Editing a nanobody against a DUF4440 domain-containing protein

The target, a DUF4440 domain-containing protein: MSDSRNRPVLNLRQPEAFAAVDALVDALQSGVDDSDADAYDALFADDILWGTPKGAVLQGFASLNAIHHRLFAQQVAPPSDFSVAQATNPAPGVAVVQIGRHARGGGFSDMAMYVLVERGGRWWVAAGQNTPIGP

The starting nanobody: EVQLVESGGGLVQPGGSLTLSCAASGFTFSRSVMAWYRQAPGKKRELVAGIFGSDVTNYMDSVKGRFTISRDNAKNSVYLQMNSLRAEDTAVYYCARIATDRETGRLVIHWGQGTLVTVSS

Predicted structure:
Amino acid sequence: MSDSRNRPVLNLRQPEAFAAVDALVDALQSGVDDSDADAYDALFADDILWGTPKGAVLQGFASLNAIHHRLFAQQVAPPSDFSVAQATNPAPGVAVVQIGRHARGGGFSDMAMYVLVERGGRWWVAAGQNTPIGP
Amino acid sequence: EVQLVESGGGLVQPGGSLTLSCAASGFTFSRSVMAWYRQAPGKKRELVAGIFGSDVTNYMDSVKGRFTISRDNAKNSVYLQMNSLRAEDTAVYYCARIATDRETGRLVIHWGQGTLVTVSS
Repeated sequence: MSDSRNRPVLNLRQPEAFAAVDALVDALQSGVDDSDADAYDALFADDILWGTPKGAVLQGFASLNAIHHRLFAQQVAPPSDFSVAQATNPAPGVAVVQIGRHARGGGFSDMAMYVLVERGGRWWVAAGQNTPIGP
Repeated sequence: EVQLVESGGGLVQPGGSLTLSCAASGFTFSRSVMAWYRQAPGKKRELVAGIFGSDVTNYMDSVKGRFTISRDNAKNSVYLQMNSLRAEDTAVYYCARIATDRETGRLVIHWGQGTLVTVSS
């Protein structure tokens, strides 16, 4: 036998998981387009885990939302385009997605991974980890 | 306002082929989750095929290898190519946009009016 172990394909390809991914992209895009932190954070769970592009970590919607309000008020978030790089549905009620952010004027680029979880017919972002895209 | 308009239904013999089309408007089409559902008399409406992202598709088991879903973002259209049709494929076929309300996080499905496919000798 040349292969000692089969690795499973986890992706269930359930439409609702991918619809949740699209809603997240729409929320992020609208938030930046409108300078609206509440729109940006609309799907975030109360106990969200968050990693910033600079490597800081935090937990909790209240803290994260306050930071996003300050960043948008300071106009440090450049107009950007968000797009799905990859998405998967590894379990019922779970989506994992990598979303690219690219400033329209150049400069800032980011690849972020998000974990979304469904509870009681609702989808929530449980975690987000941002990674700046280097030159 | 979301609008989905199906076309291409009709009468076809077993073993035949048919292409369904759905023209969409009122939302950002290129990121959308689009699907075809069908409802046969006396049965629940069921997912036939879905397309999410540029290359992710899902099919019910009984249509795998016979049906192909595709999208054309330039035309805001989704298609269902149906080959090797069988009597049990007879149903009203609905184009659907599957979305999540970003304020509530809940599933929302927008439906077209449906197009009848009849497979009969």

Residues are numbered sequentially along each chain, without an antibody scheme. All structures and outcomes here were predicted by computation at the binding interface, and none was measured.

The site centred on a helical stretch of the target, with a nonpolar face (P15, F18, A19, A20, A23) beside acidic D22 and D26. Target R13 and a strand carrying R122 and W123 flanked it. In the starting binder, V33, L47, F52 and I98 surrounded target P15, R31 and R102 paired with the acidic patch, and the CDR3 loop hydrogen-bonded to the strand.

Following R31Y/T100L/E103R, the binder was predicted to bind more strongly. T100 had hydrogen-bonded to the backbone of target A20 and touched A23, whereas leucine lay against target A19, A20 and W123, a nonpolar surface suited to it. In CDR1, Y31 gave up the salt bridges to target D22 and D26. R103 grazed target R122, where glutamate had made no lasting contact. No single edit could take the credit here, and all three were carried forward as the best design so far.

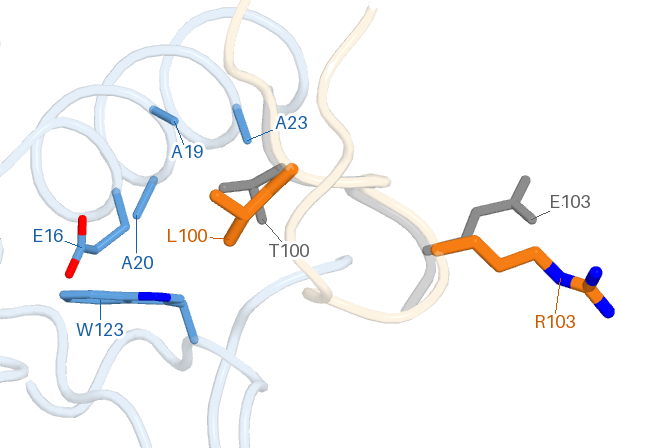
T100L and E103R near target A19, A20 and W123, with old side chains gray, new ones orange and target residues blue. These views use one predicted model apiece and draw its polar contacts as dashes; only those that persist from model to model count as bonds in the text.

All told, the S32Y/L100Y/G105E mutant bound far more weakly in the prediction. Binder S32 had brushed target D22, while L100 and the backbone of G105 had both met target W123. The mutant could not be placed reliably, so its contacts were unknown, though three larger side chains may have crowded the interface.

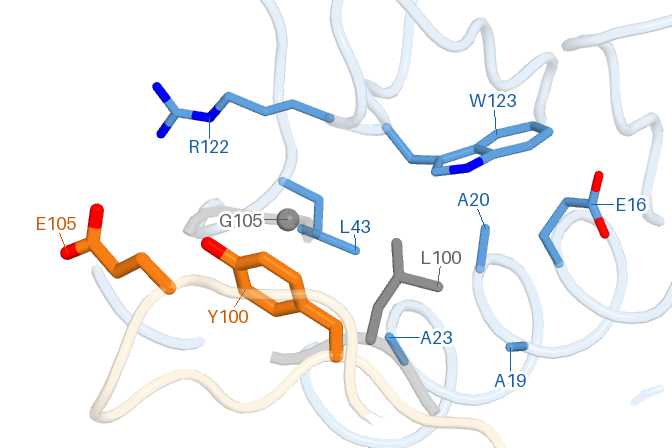
L100Y and G105E laid onto the earlier design's pose, near target A20, L43, R122 and W123.

The predicted grip of the Y31A/R97S/L100P mutant loosened sharply. Binder Y31 and R97 had only skimmed target D22, but L100 had covered part of the nonpolar face. No dependable complex emerged. Proline restricts the backbone and might have distorted CDR3, although its effect could not be separated from the others.

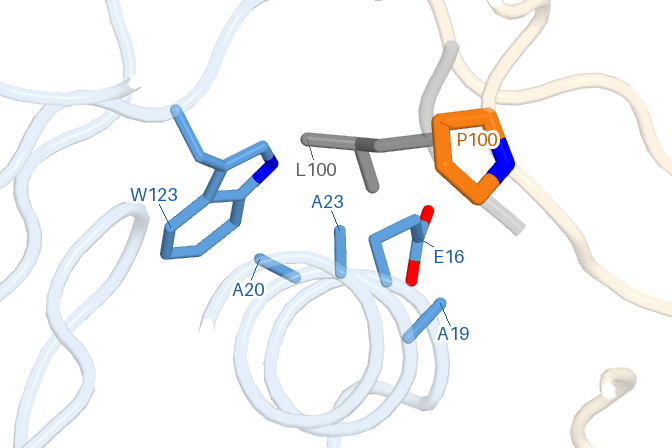
L100P beside target A19, A20, A23 and W123.

Following S32N/R102L/G105F, the binder was expected to bind more weakly. R102 had lain against target A27 and A42 and hydrogen-bonded to S30. Leucine, which cannot make that bond, met target A23 and L43 instead. F105 reached target A42, L43 and R122 but lost glycine's backbone bond to target W123, and position 32 remained marginal. The new nonpolar contacts apparently did not repay the lost hydrogen bonds.

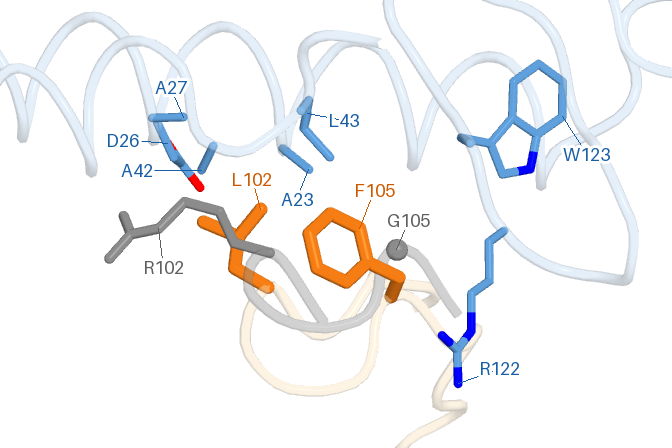
R102L and G105F among target A23, A42, L43, R122 and W123.

Overall, the R102K mutant was predicted to bind about as well as the best design so far. Lysine kept the hydrogen bond to target S30 and traded packing against A27 and A42 for a salt bridge with D26, while binder V56 lost target F18. One long, positive side chain seemed able to replace another, but the edit was not kept.

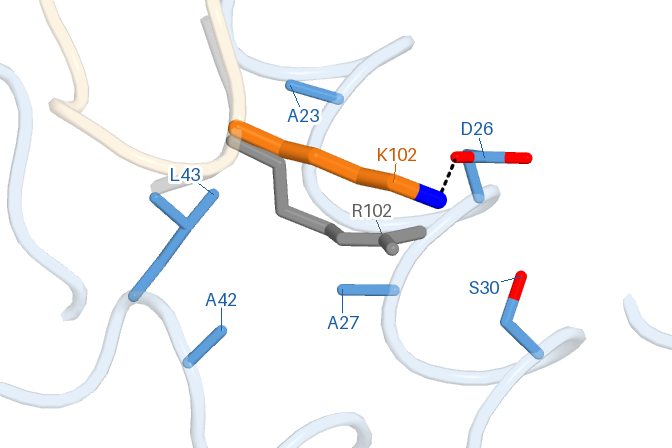
R102K near target D26, A27, S30 and A42.

The modelled grip of the V56H mutant neither tightened nor loosened appreciably. Valine, in CDR2, had rested against target R13 and F18, whereas histidine found no lasting partner. This suggested that the valine's contacts contributed little.

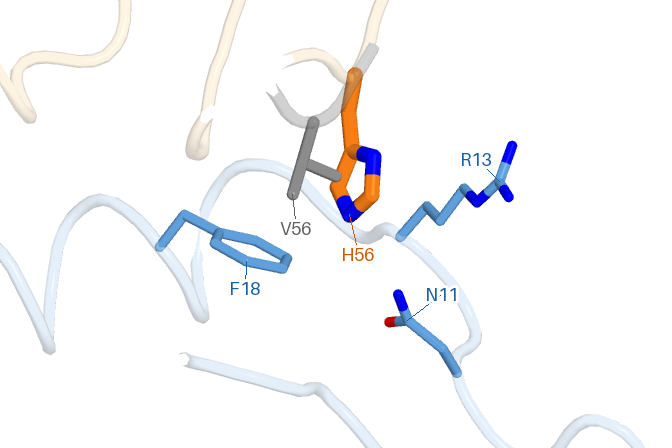
V56H near target N11, R13 and F18.

Following R102H, predicted binding was weaker. Histidine only grazed target A42 and L43, without arginine's bond to target S30, and binder R106 lost its bond to the backbone of target G120. Shorter and mostly uncharged, histidine probably lacked the reach and charge that arginine and lysine shared.

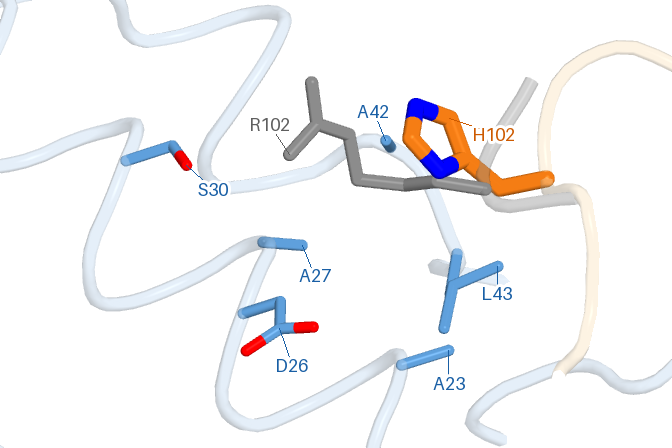
R102H near target D26, S30, A42 and L43.

All told, the L107F mutant was computed to bind more weakly. Leucine, in CDR3, had touched target E16, and phenylalanine added A19 and W123. However, binder L100 lost target W123, and binder T104 lost its backbone bond to target R122. The ring may have made room for itself at its neighbours' expense.

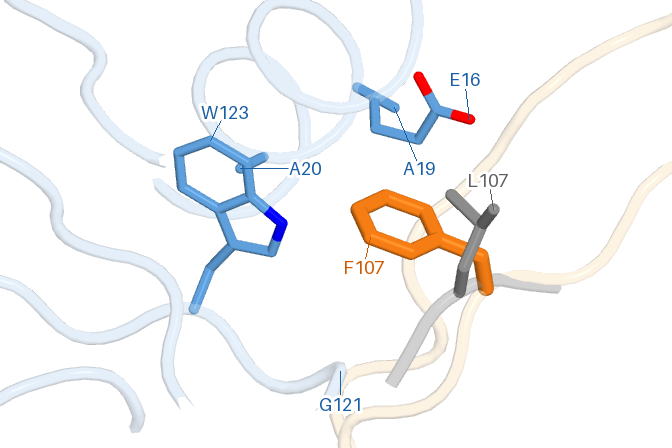
L107F beside target E16, A19 and W123.

The predicted grip of the N58E mutant loosened greatly. N58, in CDR2, had lain against target R13 and hydrogen-bonded to its backbone, and the mutant had no trustworthy placement. An acid near arginine might look attractive, but glutamate is longer and its side chain cannot donate a hydrogen bond, so it probably could not reproduce that fit.

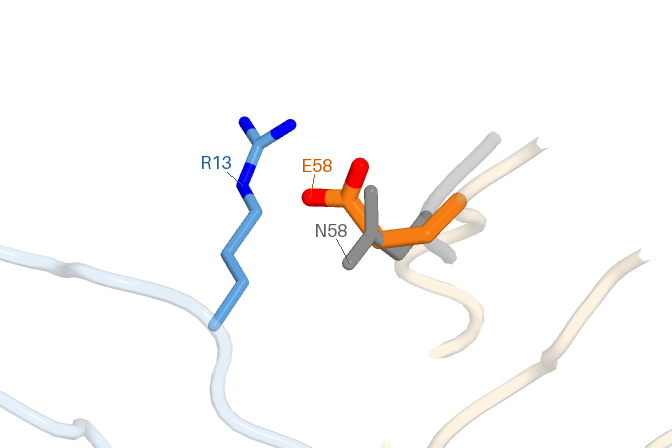
N58E beside target R13.

Following L100T, the binder was predicted to bind about as strongly as before. Threonine touched target A20 and A23, in place of leucine's A19, A20 and W123. Binder R102 gained contact with target A23 and D26, while binder V56 and R106 lost their links to target F18 and G120, respectively. Leucine stayed, but this reversal argued against it being the main source of the first mutant's gain.

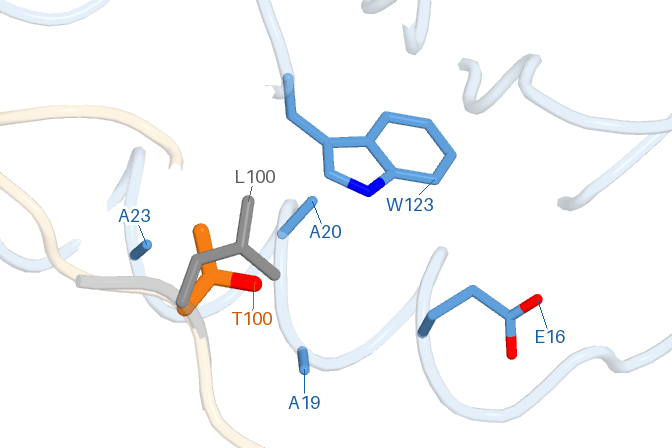
L100T near target A19, A20, A23 and W123.

Taken together, the edits S32Y/V33N/V56W left predicted binding far weaker. Binder V33 had nestled against target P15, F18 and A19, with V56 against target R13 and F18, and S32 at the margin. The new arrangement was uncertain. Polar asparagine in a nonpolar patch was one plausible cause, and the two added aromatic side chains were another.

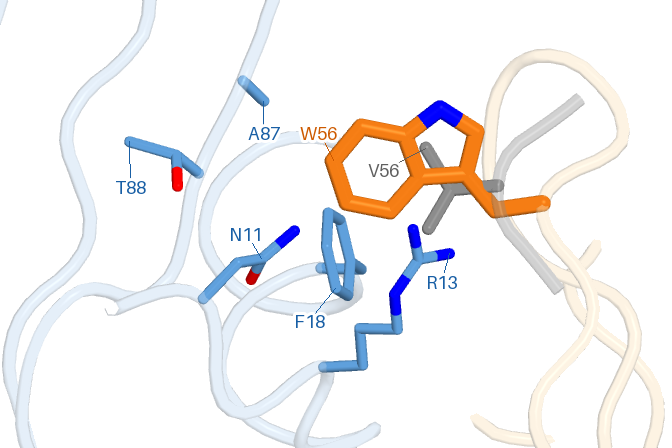
V56W near target N11, R13 and F18.

The computed grip of the F52I/I98P/L100I mutant loosened. F52, in CDR2, had spanned target R13, P15 and F18, but isoleucine reached only F18, and binder V56 lost its contacts too. P98 still met target P15, and I100 added target A23 to leucine's contacts. The losses pointed toward the missing aromatic ring, although that edit was not tested alone.

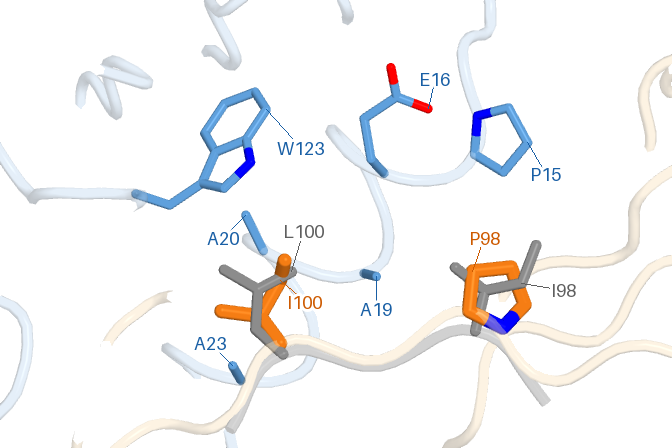
L100I and I98P near target P15, A19, A20, A23 and W123.

Following F52D/R106T/L107H, the binder was expected to bind far more weakly. The original residues had touched the patch around target P15, target G120 and R122, and target E16, respectively. With no reliable structure the cause stayed open, though burying aspartate against proline and phenylalanine would likely be costly.

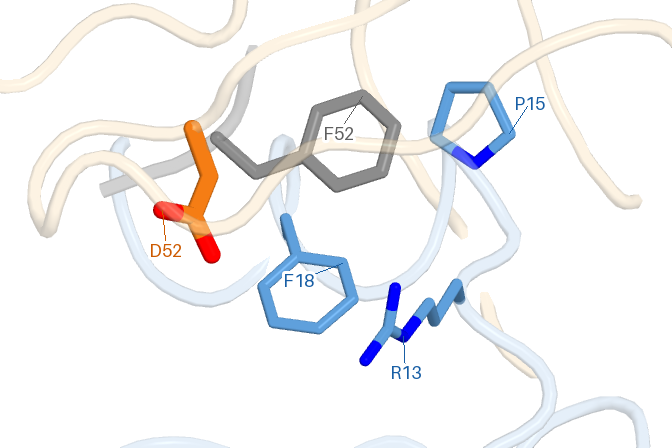
F52D laid onto the earlier design's pose, near target R13, P15 and F18.

On balance, the Y31L/V56Y/G105M mutant bound more weakly in the prediction. L31 merely brushed target D22, and Y56 kept target F18 but lost R13. M105 preserved the backbone bond to target W123 and added contacts with L43, R122 and W124. These mixed changes did not clearly explain the decline.

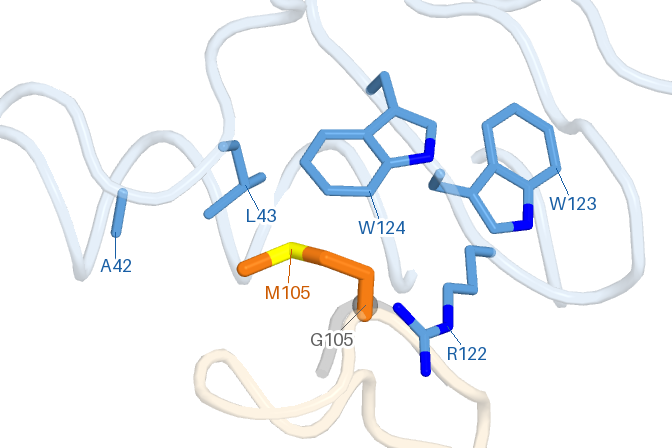
G105M among target L43, R122, W123 and W124.

The modelled grip of the Y31F/S32D/V33Y mutant loosened drastically. Of these CDR1 residues, only V33 had been in close contact, and the mutant's position could not be settled. Tyrosine may have been too large for the space beside target P15, F18 and A19, and binder D32 may have been repelled by target D22.

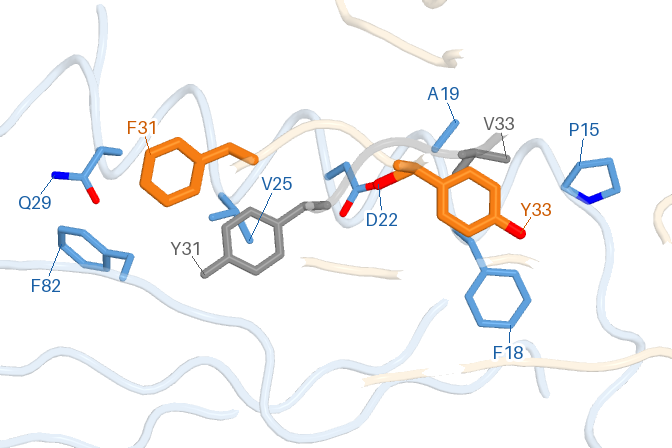
V33Y and Y31F near target P15, F18, A19 and D22.

Following Y31R, the binder was predicted to bind more strongly. Tyrosine had only skimmed target D22, S83 and V84. Restoring arginine recovered the salt bridges to target D22 and D26 and the contact with V25, so matching the acidic patch was the likely benefit. The first mutant had evidently improved despite its edit at this position. This became the best design so far, retaining T100L/E103R.

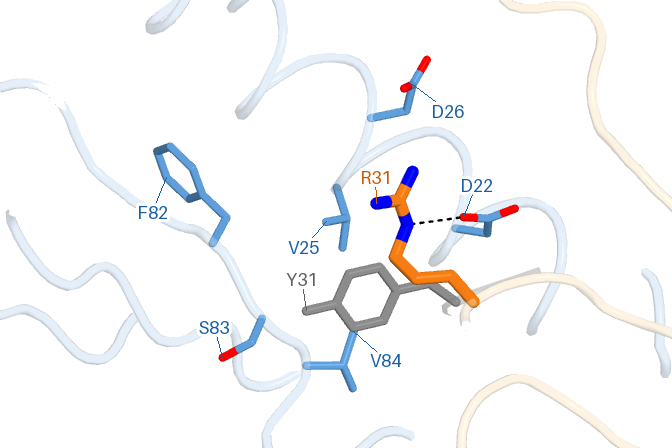
Y31R near target D22, V25 and D26.

All told, the R31S mutant was computed to bind more weakly. Short, neutral serine lost both salt bridges and hardly reached target D22. Binder R102 gained packing against target D26, but binder T104 lost its backbone bond to target R122. This again suggested a need for length and positive charge, and R31 stayed.

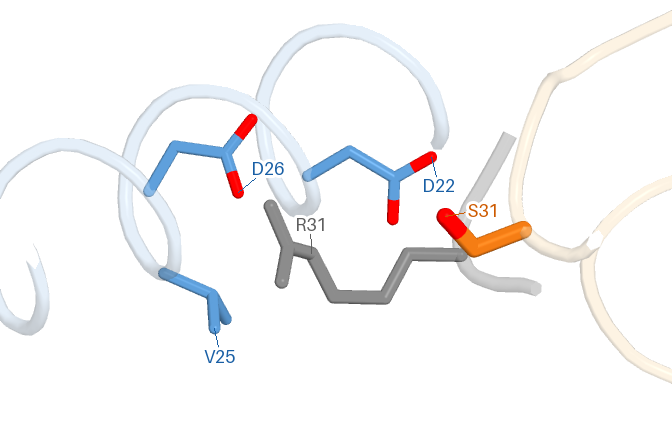
R31S beside target D22, V25 and D26.

The predicted grip of the L100A/R102K/R106K mutant tightened. A100 only grazed the target helix, where leucine had met A20, A23 and W123. K102 lay against target D26 and A27 and kept the bond to S30, but lacked arginine's salt bridge and backbone bond to D26. K106 gave up the bond to target G120 and eased away from R122. Elsewhere, binder L107 gained a backbone-to-backbone bond with target G121, while binder R31 lost target V25 and binder T104 lost its bond to target R122. Smaller side chains may have let CDR3 settle differently, but the contacts did not fully explain the gain. All three edits were kept.

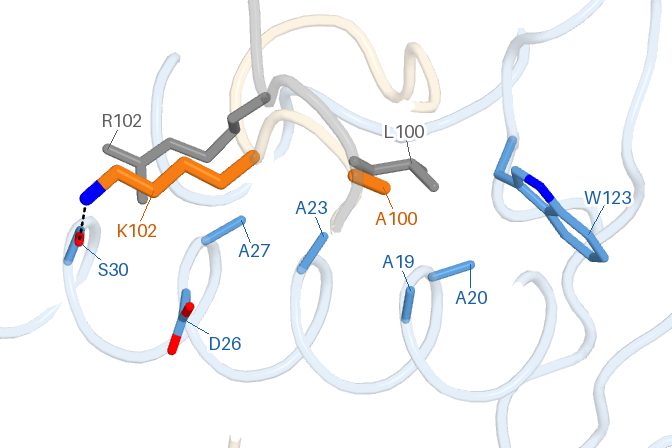
R102K and L100A near target A20, A23, D26, A27 and S30.

That mutant was the best overall. It differed from the start by T100A/R102K/E103R/R106K and was predicted to bind far more strongly, with a confidently modelled interface.

Its sequence: EVQLVESGGGLVQPGGSLTLSCAASGFTFSRSVMAWYRQAPGKKRELVAGIFGSDVTNYMDSVKGRFTISRDNAKNSVYLQMNSLRAEDTAVYYCARIAADKRTGKLVIHWGQGTLVTVSS

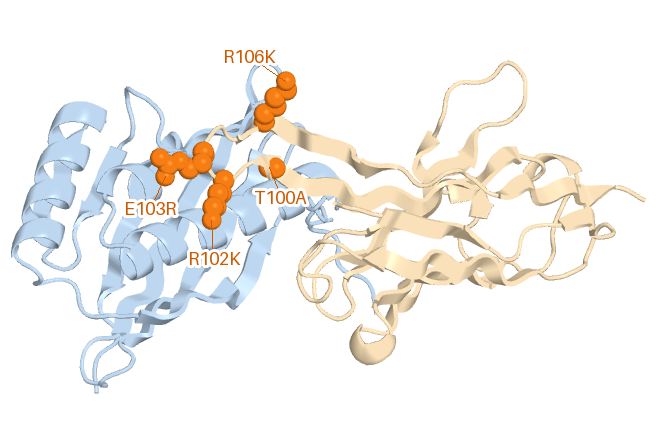
The whole final complex, with the target pale blue, the binder pale orange and side chains that differ from the start as orange spheres.

The predictions favored a binder that surrounded target P15 with nonpolar V33, L47, F52 and I98, held target R13 through T57 and N58, and bonded the backbones of G105 and L107 to target W123 and G121. Near the target's acidic patch, they preferred arginine to tyrosine or serine at binder position 31, although it was not among the final design's firm contacts, and lysine or arginine at 102 to reach target S30. Binder position 100 accepted threonine or leucine, and alanine in company with lysines at 102 and 106, while 56 tolerated histidine. The predictions argued against glutamate at 58, histidine at 102 and phenylalanine at 107. Less certainly, because the edits came in groups, they also argued against replacing binder V33 or F52, enlarging G105, or introducing proline into CDR3.